# Side-chain chemistry of a minibinder against an RNase H type-1 domain

A surface that mixes hydrophobic and charged side chains poses a double problem: a binder must shield the nonpolar groups from water while leaving each charge either solvated or paired. The site considered here, on an RNase H type-1 domain-containing protein from the Microgenomates group, presented such a mixture across a helix and neighbouring strands.

Target sequence: MQNYLSIYCDGGARGNPGPAAAAFVVEKSGKVIYKESSFLGKATNNTAEYSAARLALAWLQKQNDIPKQVEVIMDSELVVKQLLGIFKVKNENLRNFYYSVKSIEKNIPTKIIYKSVPRIKNKIADFLVNETLDENS

Starting minibinder, 91 residues: MNIEELSPEEVRRALGEALERAAKDFNPAERRVLRREYRFWARFLRKLEREWAAGGDPEELKGLAARAYQGFEDFAAEQLRQSEERRRRAQ

This is the structural model for those sequences.
Amino acid sequence: MQNYLSIYCDGGARGNPGPAAAAFVVEKSGKVIYKESSFLGKATNNTAEYSAARLALAWLQKQNDIPKQVEVIMDSELVVKQLLGIFKVKNENLRNFYYSVKSIEKNIPTKIIYKSVPRIKNKIADFLVNETLDENS
Amino acid sequence: MNIEELSPEEVRRALGEALERAAKDFNPAERRVLRREYRFWARFLRKLEREWAAGGDPEELKGLAARAYQGFEDFAAEQLRQSEERRRRAQ
């Protein structure tokens, strides 16, 4: 049995702030097994990125077969470094989103690894974000 | 034929053939679900086709296209498994 998932997260806004969406794509053994997106209303790009991670972890928390390790993969190096504790979250609004993600993470009995990748490696999640924005604009 | 060697356009055509093959195993309601998933991946592949025409990196675009095809195939296979289980329980 494989105990490893990769969850690609992306968030974006058209305007900063502006209409925003978040999406995540779950892969197991290189295969897409789940995808989800959500329109966020008006938000900043960074808020949308954090919302994607929160949605992904909320989904993970609901799963019956808890994987041993999960990678949360994003193309925002800033957000990844904040979630890893390397950078402090100085913005008060972003800090609330940061704590929301960490609160969910704490309640999942799985090792969560955050990593950043180039945008091309996150293209499916990015596509979901843009599709959601198009549908709600 | 190795799906990983195909251009996004060639993969999109192969995806259409995969839909036609998979649909034979499903009732009309199940086909609607399958077609919705197909249309998502087809739109993604059309985006890759535009990037290909605009001079994007062929190896990266072929890799992404192959992932789209595999995503649809895995979805279709899982839907078939669920459909067969439903039929088994109804007997």

The binder faced this site with its second and third helices. On helix 2, Phe40, Trp41 and Phe44 lay against a target patch that included Val32, Ile124, Phe127 and Leu128. Binder Glu37, Arg43, Glu51 and Arg67 formed salt bridges with target Lys35, Glu131, Lys123 and Glu27, respectively.

Each mutant was made from, and compared with, the best design up to that point, termed the template. All structures and binding effects were computed, and none was tested by experiment.

## p.Glu37Asp and p.Glu60Arg

Predicted affinity fell sharply with p.Glu37Asp and p.Glu60Arg. Binder Glu37 had paired with target Lys35, and Glu60 on helix 3 had rested against target Ile120, but the mutant could not be placed reliably. Shortening one acid or reversing the charge of the other near target lysines could have been responsible.

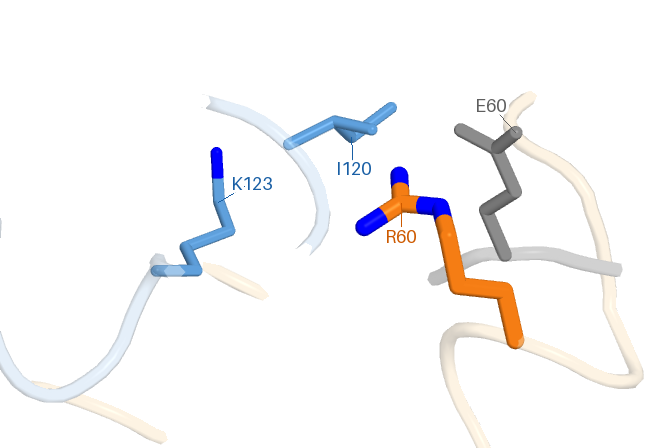
The p.Glu60Arg edit near target Ile120 and Lys123, with the old side chain gray, the new one orange and target residues blue. In every panel, a dashed line is a polar contact in that particular model; the text goes by what most predictions agree on, which may be fewer bonds.

## p.Phe40Tyr and p.Arg43His

Together, p.Phe40Tyr and p.Arg43His were predicted to diminish binding greatly. In the template, binder Phe40 contacted target Lys35, Phe127 and Leu128, while Arg43 paired with target Glu131. No dependable complex emerged for the mutant. Burying a tyrosine hydroxyl may have been costly, although neither edit was isolated.

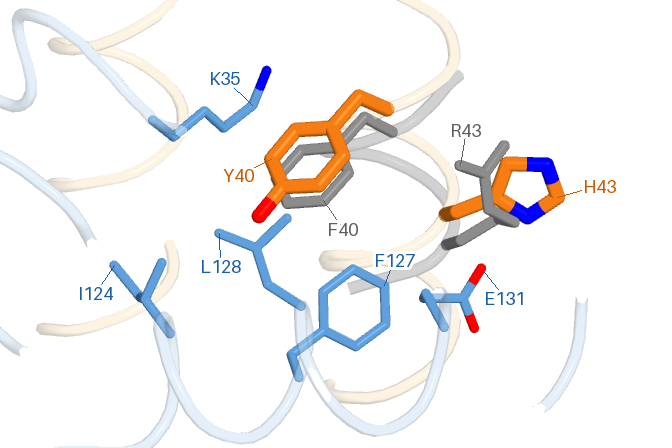
The p.Phe40Tyr and p.Arg43His edits with target Lys35, Phe127, Leu128 and Glu131.

## p.Phe44Asp

The single edit p.Phe44Asp strongly reduced predicted binding. The binder's ring had lain across Lys123, Ile124 and Phe127 of the target helix, and without it the binding mode became uncertain. Aspartate, being small and costly to dehydrate, was presumably ill suited to covering that surface.

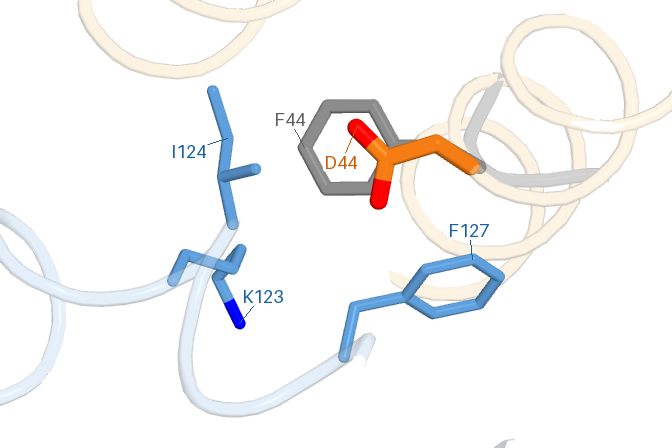
The p.Phe44Asp mutant laid onto the template's pose, beside target Lys123, Ile124 and Phe127.

## p.Arg36Lys, p.Glu37Asp and p.Arg67Ala

With p.Arg36Lys, p.Glu37Asp and p.Arg67Ala, predicted affinity fell. Binder position 36 made no persistent target contact in either form, and Asp37 kept the salt bridge to target Lys35. On helix 3, Ala67 lost the bridge to target Glu27 and only grazed target Val32 and Ile124, making this truncation the likeliest cause. The preserved Asp37 bridge also cast suspicion on p.Glu60Arg in the first mutant.

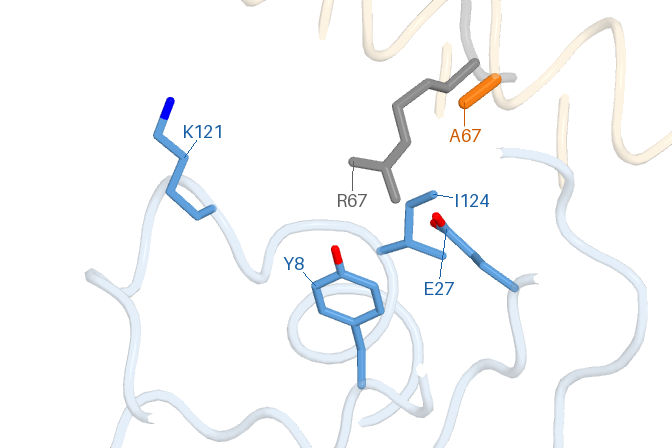
The p.Arg67Ala edit with target Tyr8, Glu27, Lys121 and Ile124.

## p.Phe40Leu and p.Glu51Tyr

Predicted binding was essentially unchanged by p.Phe40Leu and p.Glu51Tyr, and neither was retained. Binder Leu40 kept the phenylalanine's partners and also reached target Glu131. Tyr51 replaced the salt bridge to target Lys123 with a hydrogen bond and packing. Elsewhere, binder Arg43 gained contact with target Phe127, while Trp41 lost target Val32. Unless the edits offset each other, an aliphatic side chain sufficed at position 40.

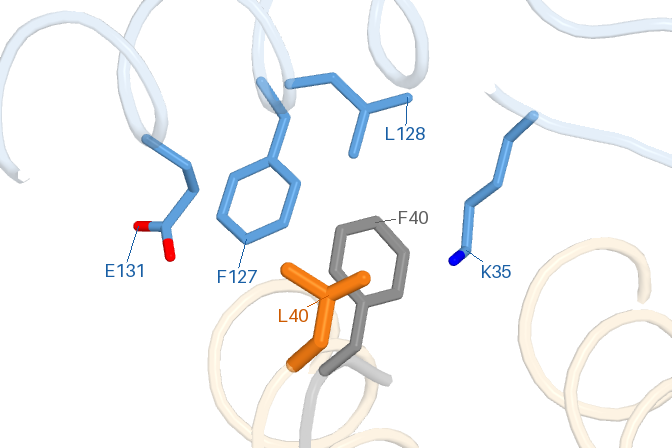
The p.Phe40Leu edit with target Lys35, Phe127, Leu128 and Glu131.

## p.Arg67Trp

A large fall in predicted affinity followed p.Arg67Trp. The indole touched target Glu27, Val32, Lys121 and Ile124 and hydrogen-bonded to the backbone of target Gly30, but the salt bridge was gone. Binder Trp41 also lost target Val32, and Phe44 lost target Lys123. The new contacts apparently could not repay the missing charge and the disturbed packing of helix 2.

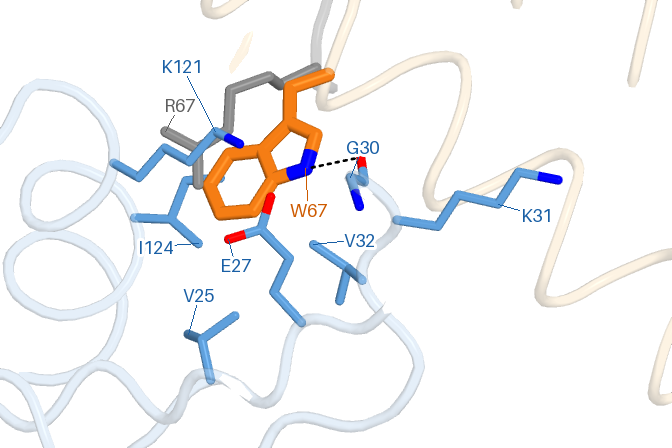
The p.Arg67Trp edit among target Glu27, Gly30, Val32, Lys121 and Ile124.

## p.Phe40Tyr, p.Phe44Asp and p.Lys47Phe

Combining p.Phe40Tyr, p.Phe44Asp and p.Lys47Phe was predicted to diminish binding severely. The original binder residues had all touched target Phe127, whereas the mutant found no well-defined position. Asp44 had been damaging alone and could account for the result; the accompanying aromatic edits did not rescue it.

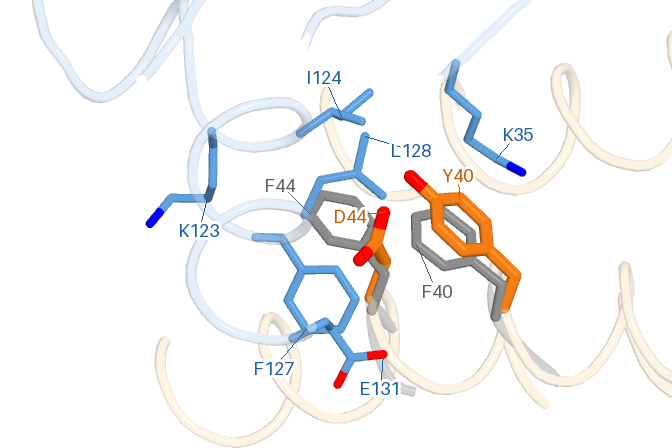
The p.Phe40Tyr and p.Phe44Asp edits laid onto the template's pose, near target Lys35, Ile124, Phe127 and Leu128.

## p.Glu5Asp and p.Trp41Tyr

The mutant carrying p.Glu5Asp and p.Trp41Tyr showed greatly reduced predicted binding. Binder position 5, in a loop, had no stable target contact before or after. Trp41 had spanned target Val32, Lys35 and Ile124, but Tyr41 merely brushed Val32 and Lys35. Although binder Arg43 gained contact with target Phe127, the smaller ring probably left the space between the target's strand and helix underfilled.

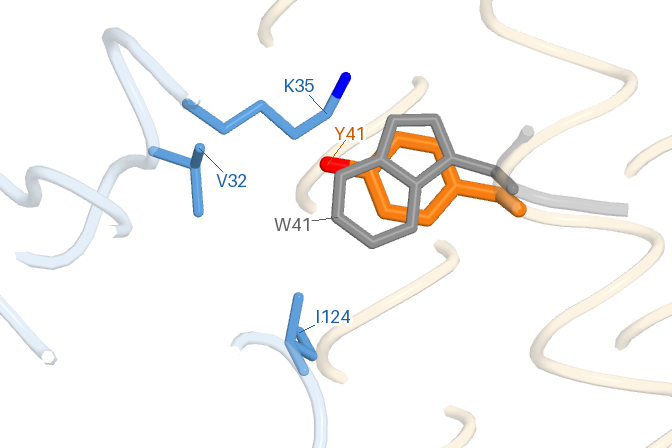
The p.Trp41Tyr edit with target Val32, Lys35 and Ile124.

## p.Glu37Asp, p.Phe40Asp and p.Phe44Met

Predicted affinity fell steeply when p.Glu37Asp, p.Phe40Asp and p.Phe44Met were introduced. Both binder rings adjoining target Phe127 were removed, the partner of target Lys35 was shortened, and no trustworthy arrangement remained. A carboxylate facing target Phe127 and Leu128 was a plausible liability, though inseparable from the other edits.

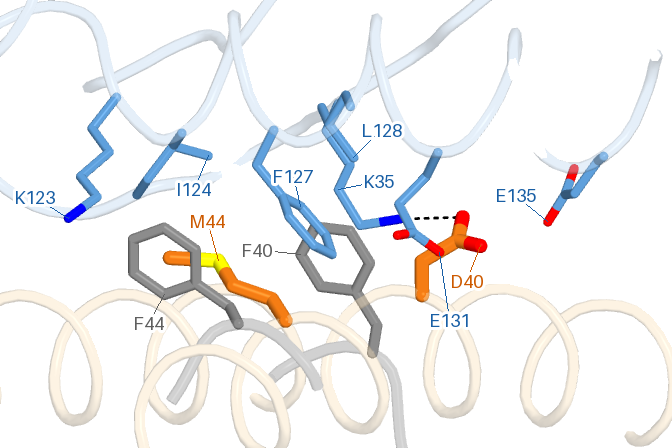
The p.Phe40Asp and p.Phe44Met edits with target Lys35, Ile124, Phe127 and Leu128.

## p.Arg43His and p.Asp74Glu

Together, p.Arg43His and p.Asp74Glu were predicted to boost binding, and both entered the template. Binder His43 exchanged the salt bridge to target Glu131 for a hydrogen bond and nestled against that residue and target Phe127. On helix 3, Glu74 kept the aspartate's contact with target Lys31 and added a salt bridge, plausibly through its longer reach. Either edit could have supplied the gain. The tolerance of His43 suggested that Tyr40 had been the earlier difficulty.

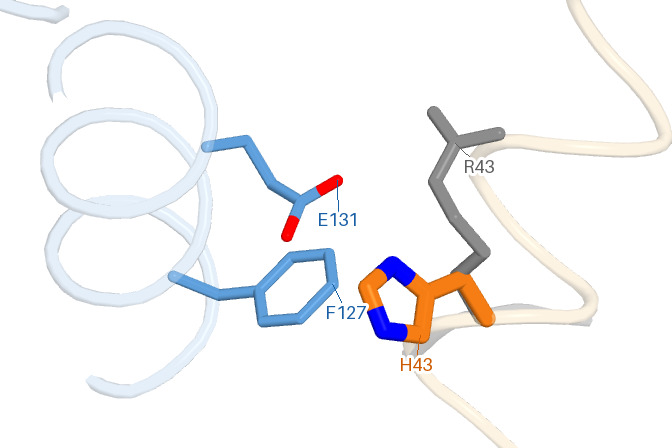
The p.Arg43His edit beside target Phe127 and Glu131.

## p.Phe44Ile and p.Gln70His

On the new template, p.Phe44Ile and p.Gln70His markedly reduced predicted binding. Binder Ile44 still met target Phe127 but no longer reached target Ile124. His70 on helix 3 settled against target Lys31, which glutamine had only skimmed. The loss more probably arose at position 44, where a short, branched side chain replaced a broad ring.

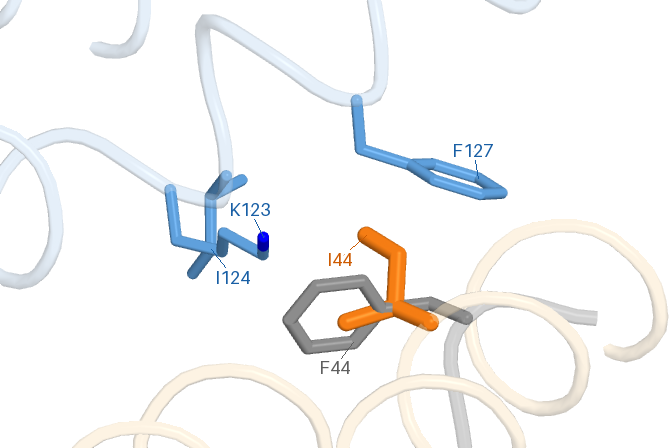
The p.Phe44Ile edit with target Lys123, Ile124 and Phe127.

## p.Leu64Lys

With p.Leu64Lys, predicted affinity fell far below that of the template. Leu64, on binder helix 3, had leaned against target Lys123, and the mutant had no reliable placement. Leucine can cover the hydrocarbon stem of a lysine, whereas a second lysine probably brought repulsion and poorer packing.

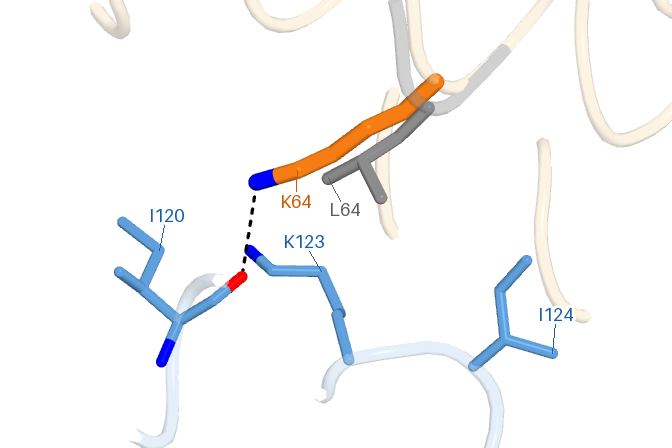
The p.Leu64Lys edit near target Ile120, Lys123 and Ile124.

## p.Phe44Val, p.Glu60Tyr and p.Gly71Trp

The edits p.Phe44Val, p.Glu60Tyr and p.Gly71Trp were predicted to diminish binding drastically. Binder Phe44 had covered target Ile124 and Phe127, while Glu60 and Gly71 lightly touched target Ile120 and Val32, respectively. The mutant complex was too uncertain to interpret, although lost coverage at position 44 and crowding at 71 were both plausible.

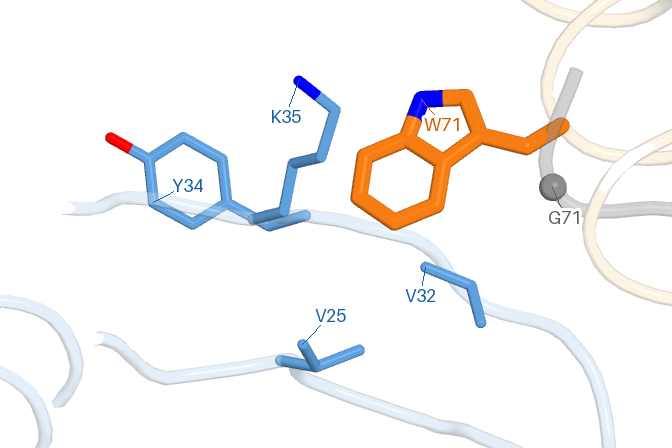
The p.Gly71Trp edit with target Val25, Val32, Tyr34 and Lys35.

## p.Arg67Lys

Predicted affinity rose with p.Arg67Lys, which was carried forward. Binder Lys67 preserved the salt bridge to target Glu27 and the contact with target Ile124, and added packing against target Glu27 and Val32, although binder Leu48 lost contact with target Lys123. Set beside the alanine and tryptophan mutants, this suggested that the position needed a positive charge and accommodated the slimmer lysine better than arginine.

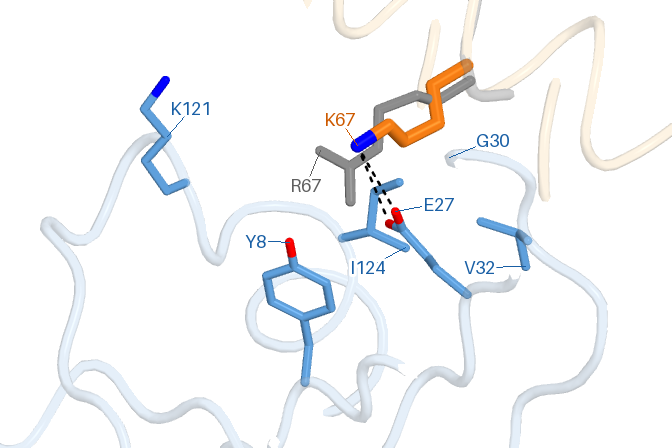
The p.Arg67Lys edit among target Glu27, Val32 and Ile124.

## p.Gly71Val

Predicted binding was greatly reduced by p.Gly71Val. Binder Val71 pressed against target Val32, which glycine had scarcely reached, but binder Trp41 lost its own contact with that residue and His43 lost its packing against target Glu131. The absence of a side chain on this part of helix 3 probably allowed the binder to sit closely.

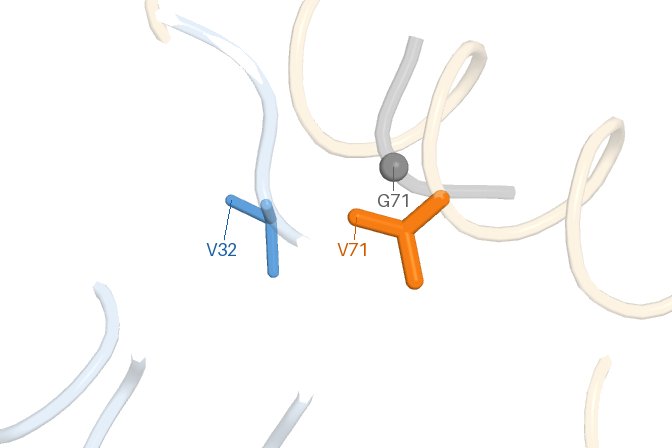
The p.Gly71Val edit beside target Val32.

## p.Trp41Met

The p.Trp41Met edit caused a steep fall in predicted affinity. With the binder's indole removed from target Val32, Lys35 and Ile124, no convincing complex was obtained. Methionine is also hydrophobic, so this result, like that with tyrosine, pointed to a need for the size and shape of tryptophan.

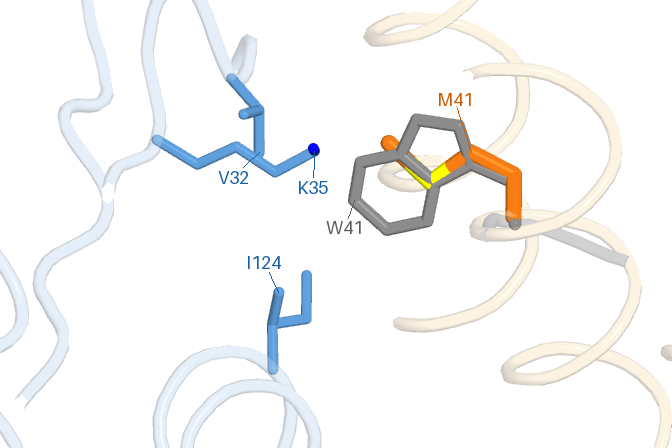
The p.Trp41Met edit with target Val32, Lys35 and Ile124.

## p.Lys47Val and p.Glu51Gln

Introducing p.Lys47Val and p.Glu51Gln left predicted binding about level, and the template was kept. Binder Val47 touched target Phe127 as lysine had, while Gln51 replaced the salt bridge to target Lys123 with a hydrogen bond. As with Tyr51, a neutral polar partner appeared adequate there.

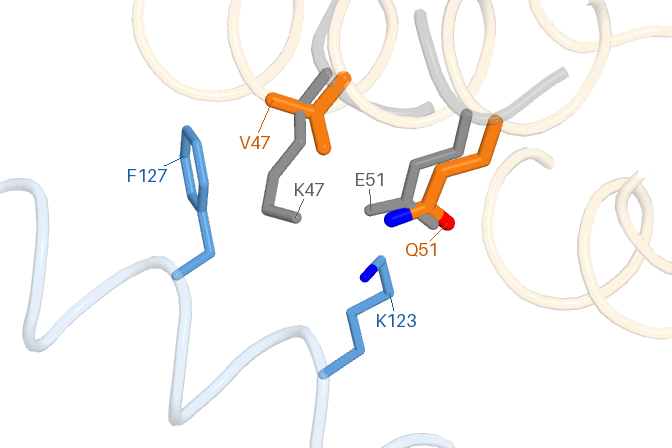
The p.Lys47Val and p.Glu51Gln edits with target Lys123 and Phe127.

## p.His43Arg, p.Arg46Met and p.Glu74Val

Predicted binding was improved by p.His43Arg, p.Arg46Met and p.Glu74Val, and all were retained. Binder Arg43 recovered its salt bridge to target Glu131 while giving up the histidine's contact with target Phe127. Position 46 had no lasting target contact in either form. Binder Glu74 had by this stage lost its bridge to target Lys31 and only grazed target Val32, whereas Val74 packed against target Lys31 and Ile33. This nonpolar contact offered a plausible explanation, though no mutant isolated it.

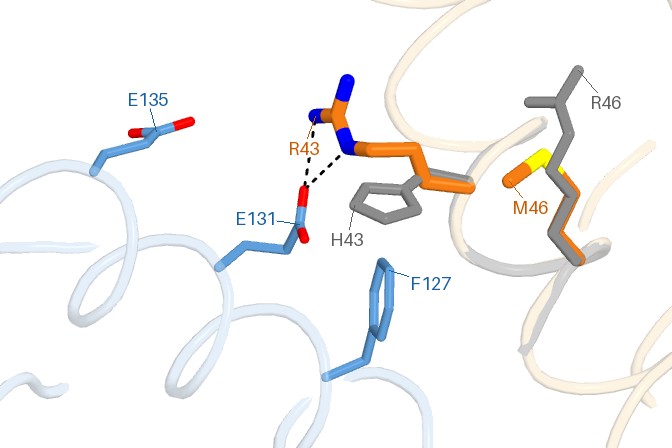
The p.His43Arg and p.Arg46Met edits with target Phe127, Glu131 and Glu135.

## The design carrying p.Arg46Met, p.Arg67Lys and p.Asp74Val

This last mutant was the best design overall, with a confidently modelled interface and predicted binding far better than that of the start.

Final sequence: MNIEELSPEEVRRALGEALERAAKDFNPAERRVLRREYRFWARFLMKLEREWAAGGDPEELKGLAAKAYQGFEVFAAEQLRQSEERRRRAQ

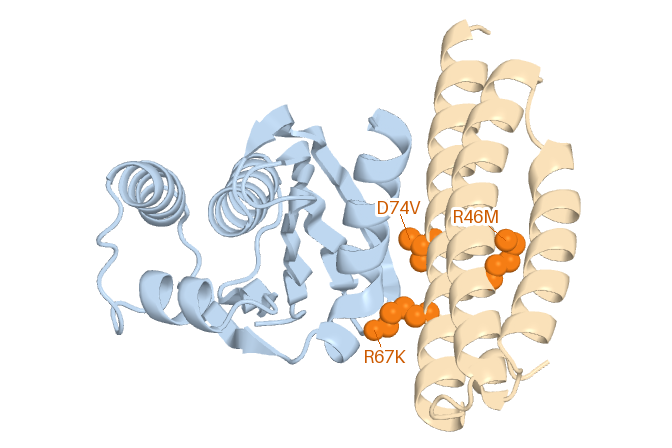
The whole final complex, with the target pale blue, the binder pale orange and side chains that differ from the start as orange spheres.

The predictions favored a hydrophobic centre on binder helix 2: tryptophan at 41 spanning the target's strand and helix, phenylalanine at 44 over target Ile124 and Phe127, and phenylalanine or possibly leucine at 40. On helix 3, they favored leucine at 64, glycine at 71 and lysine at 67 to pair with target Glu27. Valine at 74, against target Lys31 and Ile33, was supported only in combination.

Around this centre, the preferred design placed an acid at binder position 37 opposite target Lys35 and arginine at 43 opposite target Glu131, where histidine also served. Binder position 47 accepted valine, and 51 accepted neutral hydrogen-bonding partners for target Lys123. The predictions argued against smaller side chains at binder positions 41 and 44, charge at 44 or 64, bulk at 71 and loss of the positive charge at 67. Less directly, they also disfavored polar groups at 40 and arginine at 60.